The starting design is an 87-residue minibinder directed at a polyketide cyclase/dehydrase/lipid transport protein from Actinomycetes. All structures and binding effects described here come from computation, not experiment.

Target sequence: MVDLRLPVRSLRLERIINASVQECFDLSLSVDAHTASMGLSDERAISGVTSGTMKMGESGTWHARHFGLPFRMMSMITAFERPTRFVDEQTRGPFRFGWHEHTLEAQESGATLMVDRVEFKSSLAPLGTTADRVVLDKYMHNLLRQRNDWLKVALAG

Starting design: ELIIRVDQEEDDDRLTITLEFSEDDETLTVRITIPKSGGFTEVGPLDENVNVYPFRITFRDRTFALVVFITEDGVSLQLFEVDDDDQ

Co-folded model of the target and the binder:
Amino acid sequence: MVDLRLPVRSLRLERIINASVQECFDLSLSVDAHTASMGLSDERAISGVTSGTMKMGESGTWHARHFGLPFRMMSMITAFERPTRFVDEQTRGPFRFGWHEHTLEAQESGATLMVDRVEFKSSLAPLGTTADRVVLDKYMHNLLRQRNDWLKVALAG
Amino acid sequence: ELIIRVDQEEDDDRLTITLEFSEDDETLTVRITIPKSGGFTEVGPLDENVNVYPFRITFRDRTFALVVFITEDGVSLQLFEVDDDDQ
Repeated sequence: MVDLRLPVRSLRLERIINASVQECFDLSLSVDAHTASMGLSDERAISGVTSGTMKMGESGTWHARHFGLPFRMMSMITAFERPTRFVDEQTRGPFRFGWHEHTLEAQESGATLMVDRVEFKSSLAPLGTTADRVVLDKYMHNLLRQRNDWLKVALAG
Repeated sequence: ELIIRVDQEEDDDRLTITLEFSEDDETLTVRITIPKSGGFTEVGPLDENVNVYPFRITFRDRTFALVVFITEDGVSLQLFEVDDDDQ
């Protein structure tokens, strides 16, 4: 089994998007938008909710390629407070634990501050004398940035 | 209970990684030797030059992905359990 003593890794990304909280919330839950936003990793929904918008308690299974290898992750919406907050969690996949909170706050300008908090724990124990997780943390952060950059462009206007 | 042990040895230009998987009296030992230069560069989400060596290892009915990252700052190893590839 995986070494449960590994620390939970946390990532936080903030982005201002020129759209209402309702628009940002609804697009963030779109399976079709997620697929479009993640072209570099060839992500696609393969079972569960495969198109349209996800809601509380719904699950989807995603296929993606990372580092030249195929990965699958099943995740479920476990908190749903439209239009300000939702959470998705890994129910099956490469991590021991995966939790992603999305929060949205209306700004005075009419724009939305989106905050992504991701917490995850490696599935398997650290390797050798030093297992440095910095590369994986950076990779995950940059995938999240790619998605949020796409959302910003998609909702501009 | 699955137990995975990992050791690494390195010289001036090569890295050797030994993994030992064990569960229910079954064991698998995998020994991988790679050059410290080579692999492929994961350019997209990584903003820097990183030599990457991906490996797929099957033990019993479970599949694992070992990814070795080599940077100027050192070596990073990540081991994931993955589902079997389908199409």

The binder sits against the target through its strands and loops. Its Val52, Val67 and Phe69 gather around target Phe67, while Phe80 rests on target Phe71 and Pro94. Binder Pro45 and Leu46 meet the helix carrying target Tyr139, and Val6, Phe64, Leu77 and Leu79 lie along the loop carrying target Leu124 and Leu127. Acidic binder residues pair with target Arg72, Arg92, Lys138 and Arg145. This design is the initial running best, and every mutation is made in the binder.

## Design 1: V6F, L79M and F80M

Val6, in the first strand, contacts target Leu127. In the sixth strand, Leu79 contacts target Leu124, and Phe80 target Phe71 and Pro94. The variant is predicted to bind less strongly than the running best and is set aside. It settles into no reliable pose, so the loss cannot be traced to particular contacts.

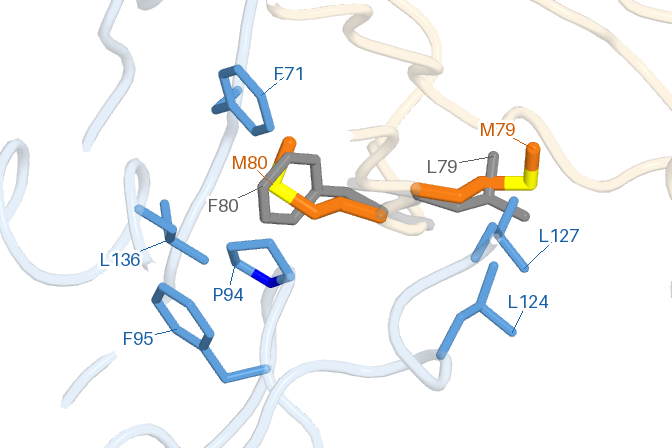
F80M and L79M near target Phe71, Pro94 and Leu124, with old side chains gray, new ones orange and target residues blue. These views use one predicted model apiece and draw its polar contacts as dashes; the description keeps to bonds found in a majority of the models.

## Design 2: L77H and D86V

Leu77, in the sixth strand, lies against target Leu127, and Asp86, in the C-terminal tail, forms a salt bridge with target Arg72. The computed outcome is a gain, and this becomes the running best.

Val86 rests on target Pro70, Phe71 and Arg72, whereas His77 only grazes the loop around target Thr129. Binder Val6 shifts onto target Pro126 and gains a backbone hydrogen bond with Leu127, while binder Ser76 loses its bond to the backbone of target Asp132. Either the tail's nonpolar packing or the rearranged loop contact could be responsible.

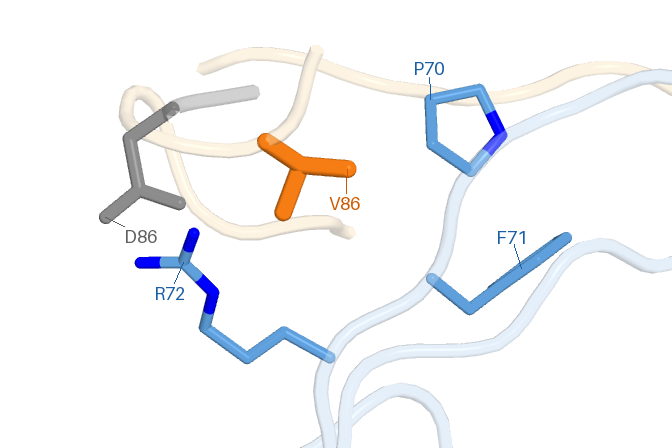
D86V beside target Pro70, Phe71 and Arg72, with the old binder laid onto the new pose.

## Design 3: V6L

Val6 now touches target Pro126 and bonds through its backbone to Leu127. The variant's affinity is estimated to be higher than that of the running best, so V6L is carried forward. Leu6 keeps these contacts and also reaches target Thr129. The longer aliphatic side chain probably covers more of the loop without disturbing the backbone pairing.

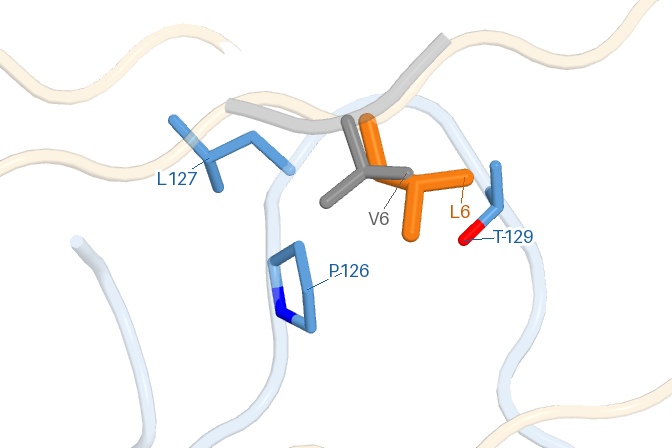
V6L beside target Pro126, Leu127 and Thr129.

## Design 4: V43P, V52I and V82T

Loop residue Val43 has no lasting target contact, Val52 in the fourth strand meets target Phe67, and Val82 in the tail meets target Phe71. The combination improves predicted binding, and all three mutations are kept. Contact partners are unchanged, leaving the gain unexplained. Isoleucine may fit more snugly against Phe67, or proline may stiffen its loop, but neither is tested alone.

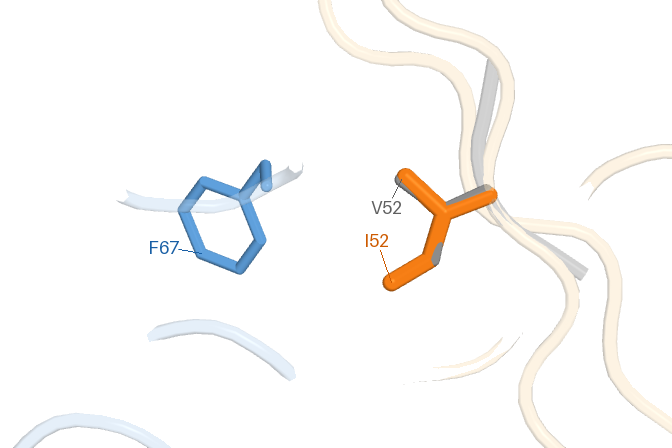
V52I beside target Phe67.

## Design 5: A65R and D85A

Ala65, in the fifth strand, just brushes target Leu69 and Phe71, and Asp85 in the tail brushes target Arg72. With these mutations the modelled interaction is severely undermined, and both are dropped. The binder's new Arg65 presses on target Leu69, while Ala85 holds no contact. A bulky cation probably suits this nonpolar patch poorly, though removing an acid near Arg72 may also contribute.

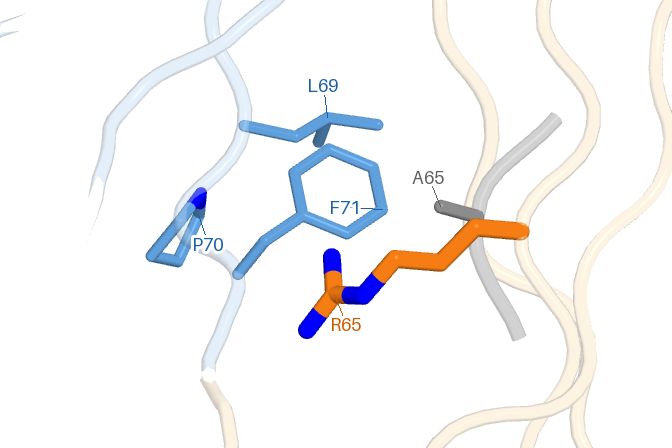
A65R beside target Leu69, Pro70 and Phe71.

## Design 6: E42Y

Loop residue Glu42 lies against target Phe67 and hydrogen bonds to its backbone. E42Y amounts to a downgrade in predicted binding and is not kept. Tyr42 contacts target Phe67 and Tyr139 but lacks the hydrogen bond. Binder Leu46 also leaves Phe67, and the salt bridge to target Lys138 passes from binder Asp47 to Glu48. The added aromatic surface apparently fails to repay the lost bond and the rearrangement.

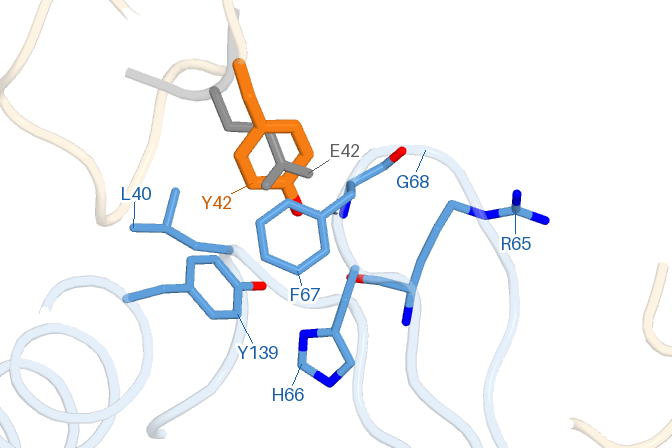
E42Y near target His66, Phe67, Gly68 and Tyr139.

## Design 7: L2S, D47S and D85E

Leu2, at the N-terminus, makes a backbone hydrogen bond with target Met1, loop residue Asp47 pairs with target Lys138, and Asp85 grazes target Arg72. In the model, this variant seems to bind less strongly than the running best, which stands.

Glu85 gains a salt bridge to Arg72, but neither serine holds a contact. Binder Ile4 and Leu6 also lose their backbone bonds to target Leu127, and this loosening of the first strand may outweigh the new charge pair.

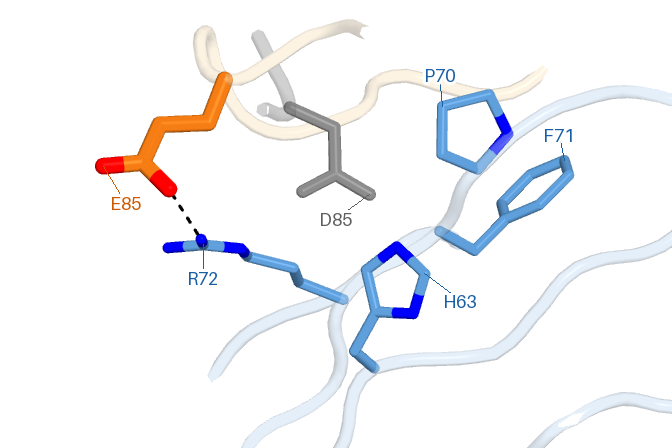
D85E near target His63, Pro70, Phe71 and Arg72.

## Design 8: L2I and F69Y

Leu2 bonds to the backbone of target Met1, and Phe69, in the fifth strand, sits against target Phe67, Asp132 and Val135. The predicted outcome is a large loss, and neither mutation is retained. Ile2 no longer holds Met1, and Tyr69 keeps Phe67 and Val135 but leaves Asp132. The added hydroxyl may be hard to accommodate in this largely nonpolar site, although L2I could share the cost.

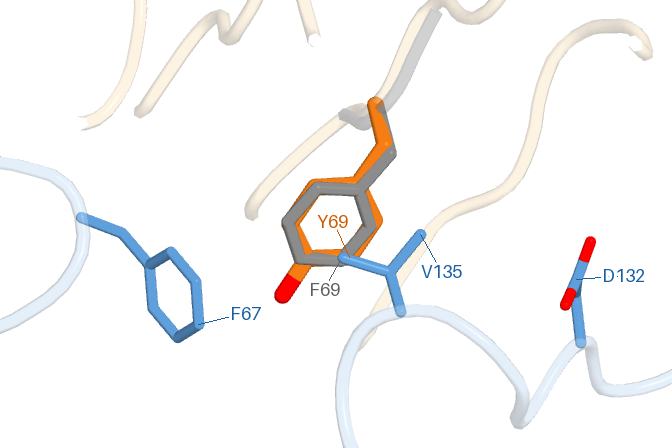
F69Y beside target Phe67, Asp132 and Val135.

## Design 9: L6R and T71S

Leu6 covers target Pro126 and Thr129 and bonds to the Leu127 backbone, while Thr71, in the fifth strand, lightly touches target Val135. Affinity is estimated to be lower than that of the running best, and the variant is discarded.

Arg6 retains only Pro126, and Ser71 has no stable contact. Binder Ile4 also loses target Pro126 and Leu127, and His77 loses Thr129. A charged side chain at position 6 plausibly unseats the strand from this loop, though T71S is not excluded.

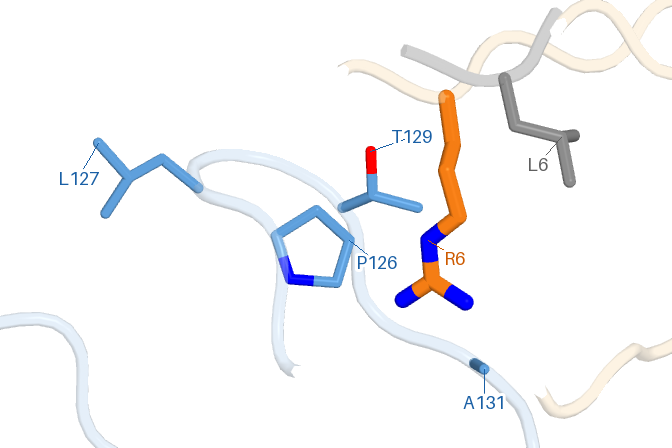
L6R beside target Pro126, Leu127, Thr129 and Ala131.

## Design 10: E42Q and P45L

Glu42 touches target Phe67 and bonds to its backbone. Pro45, in the same loop, contacts target Tyr139 and bonds through its backbone to Asn142. The pair improves computed binding and gives a new running best.

Gln42 preserves the hydrogen bond, though not the packing. Leu45 keeps its own bond and spreads across target Leu40, Tyr139, Asn142 and Leu143, while binder Asp47 loses its salt bridge to target Lys138. Broader hydrophobic coverage of the helix is the likeliest explanation, but the two mutations are not separated.

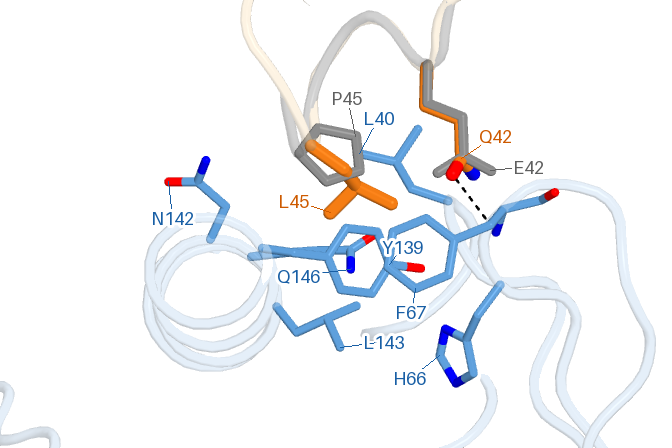
P45L and E42Q near target Leu40, Phe67, Tyr139, Asn142 and Leu143.

## Design 11: L6Q and F80L

Leu6 holds the target loop at Pro126, Leu127 and Thr129, and Phe80 spans target Phe71 and Pro94. These mutations greatly weaken the predicted interaction, so both are abandoned. Gln6 merely skims Pro126, Leu80 reaches only Phe71, and binder His77 slips off target Thr129 and Ala131. Two separate hydrophobic contacts are eroded together, which may account for the size of the loss.

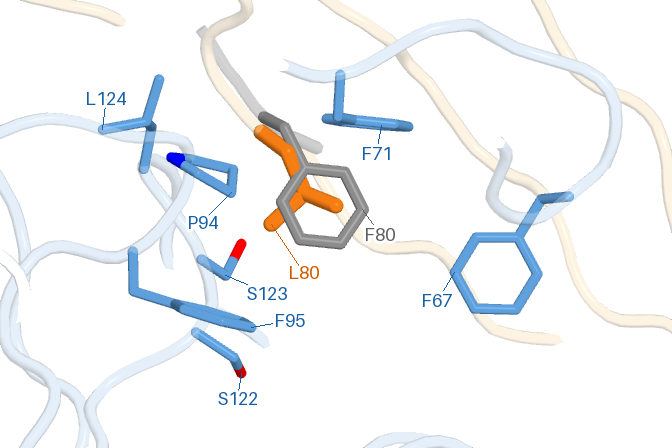
F80L near target Phe71, Pro94, Phe95 and Leu124.

## Design 12: A65V

Ala65 makes only glancing contact with target Leu69 and Phe71. A65V is a computed downgrade, and alanine stays. Val65 packs against Leu69, but binder Thr82 loses target Phe71. Since both valine and arginine accompany losses here, limited room seems a better explanation than charge alone.

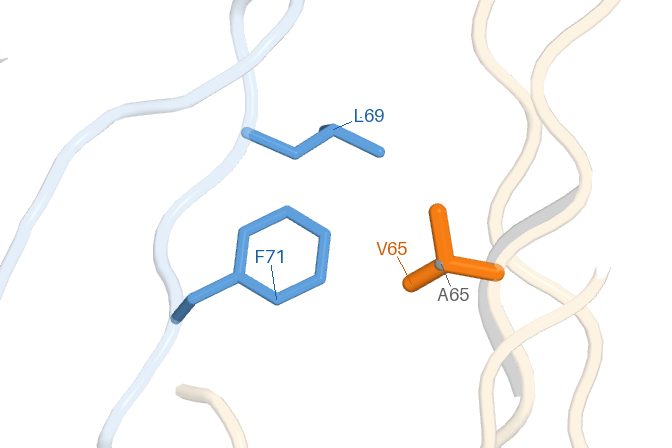
A65V beside target Leu69 and Phe71.

## Design 13: F40M

Loop residue Phe40 rests on target Phe67 and Gly68. The variant is predicted to bind about as strongly as the running best and does not replace it. Met40 covers the same residues. Elsewhere, binder Leu79 gains backbone bonds to target Ser123 and Leu124, while binder Phe69 and His77 shed contacts. Nonpolar bulk appears sufficient at position 40, with or without a ring.

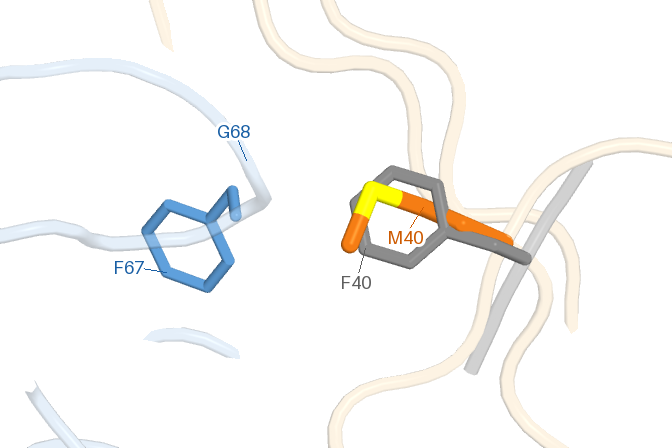
F40M beside target Phe67 and Gly68.

## Design 14: T41S

Thr41, in the same loop, has no persistent target contact. The modelled outcome is essentially even, and the running best remains. Ser41 is equally detached, so the missing methyl group probably contributes little.

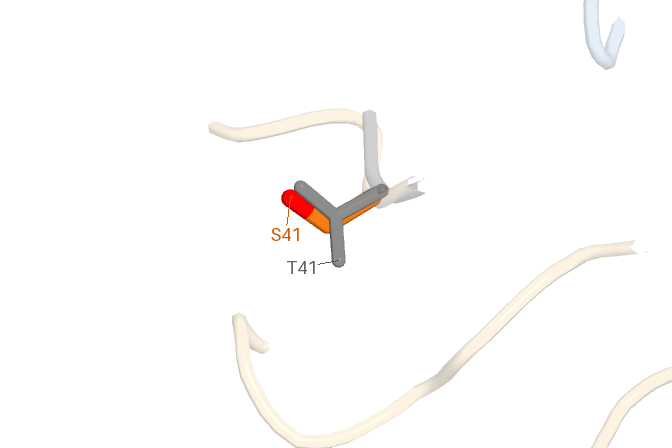
T41S, with no target residue close enough to be drawn.

## Design 15: R5E and E26D

Arg5, in the first strand, skirts target Pro126 and Leu127, while Glu26, in the third, makes no regular contact. Estimated affinity is close to that of the running best, and neither mutation is adopted. Glu5 leans on Leu127, and Asp26 stays off the interface. The charge reversal may matter little because these target neighbours are uncharged.

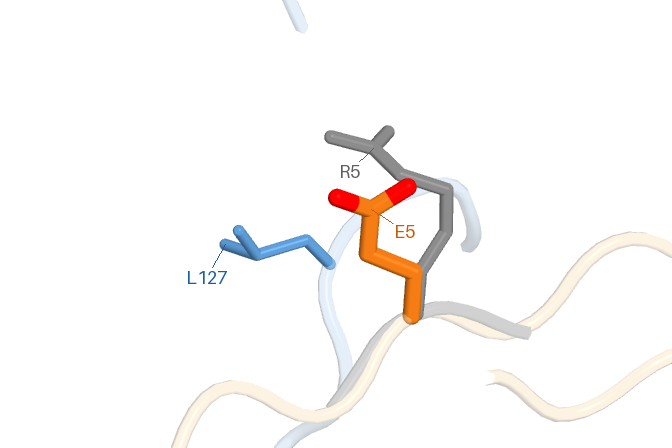
R5E beside target Leu127.

## Design 16: R5E and T41S

Arg5 again starts at the margin of target Pro126 and Leu127, with Thr41 clear of the target. The pair leaves predicted binding about where it was and is not carried forward. Glu5 meets Leu127, Ser41 makes no steady contact, and binder Leu2 gains a backbone bond to target Met1. Both mutated positions appear tolerant of these substitutions.

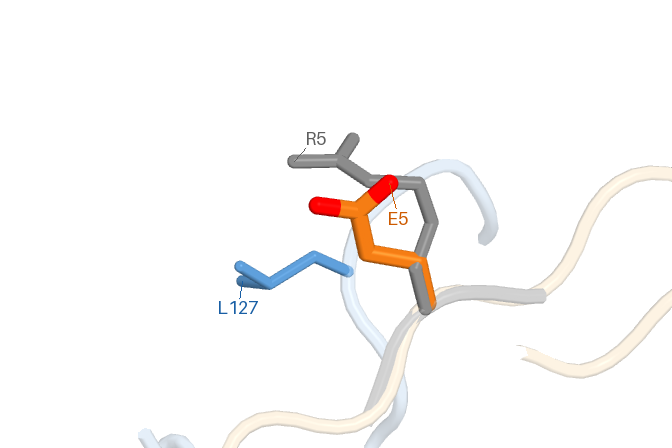
R5E and neighbouring target Leu127.

## What the predictions favor

The best design overall is Design 10, which carries V6L, E42Q, V43P, P45L, V52I, L77H, V82T and D86V. It is predicted to bind far better than the starting design, with a confidently modelled interface.

Final design: ELIIRLDQEEDDDRLTITLEFSEDDETLTVRITIPKSGGFTQPGLLDENVNIYPFRITFRDRTFALVVFITEDGVSHQLFETDDDVQ

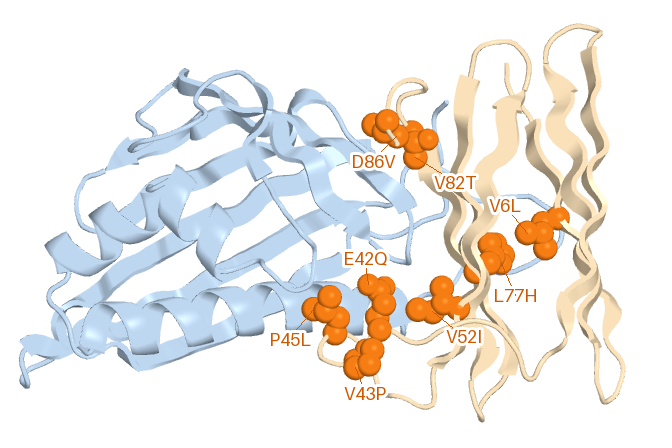
The final complex, with the target pale blue, the binder pale orange and side chains that differ from the start as orange spheres.

The predictions favor a binder that covers several nonpolar patches while preserving hydrogen bonds to the target's backbone. Target Phe67 is enclosed by binder Phe40, Ile52, Val67 and Phe69, with methionine also acceptable at position 40. Binder position 42 seems to need a hydrogen-bonding side chain such as glutamine, and leucines at 45 and 46 suit the helix around target Tyr139.

Along the target loop, binder Ile4 and Leu6 combine aliphatic packing on Pro126 with backbone bonds to Leu127, and leucine at position 6 is the one gain isolated by a single mutation. Binder Phe64 and Leu79 cover target Leu124, while Ser76, His77 and Gln78 hydrogen bond to target Asp132. Binder Phe80 bridges target Phe71 and Pro94, and the tail combines packing by Val86 with salt bridges from Asp83 and Asp85 to target Arg92 and Arg72.

The predictions argue against enlarging binder Ala65 or placing tyrosine at position 42. With less certainty, since these mutations come in combinations, they also discourage polar or charged residues at position 6, tyrosine at 69 and replacing the aromatic ring at 80.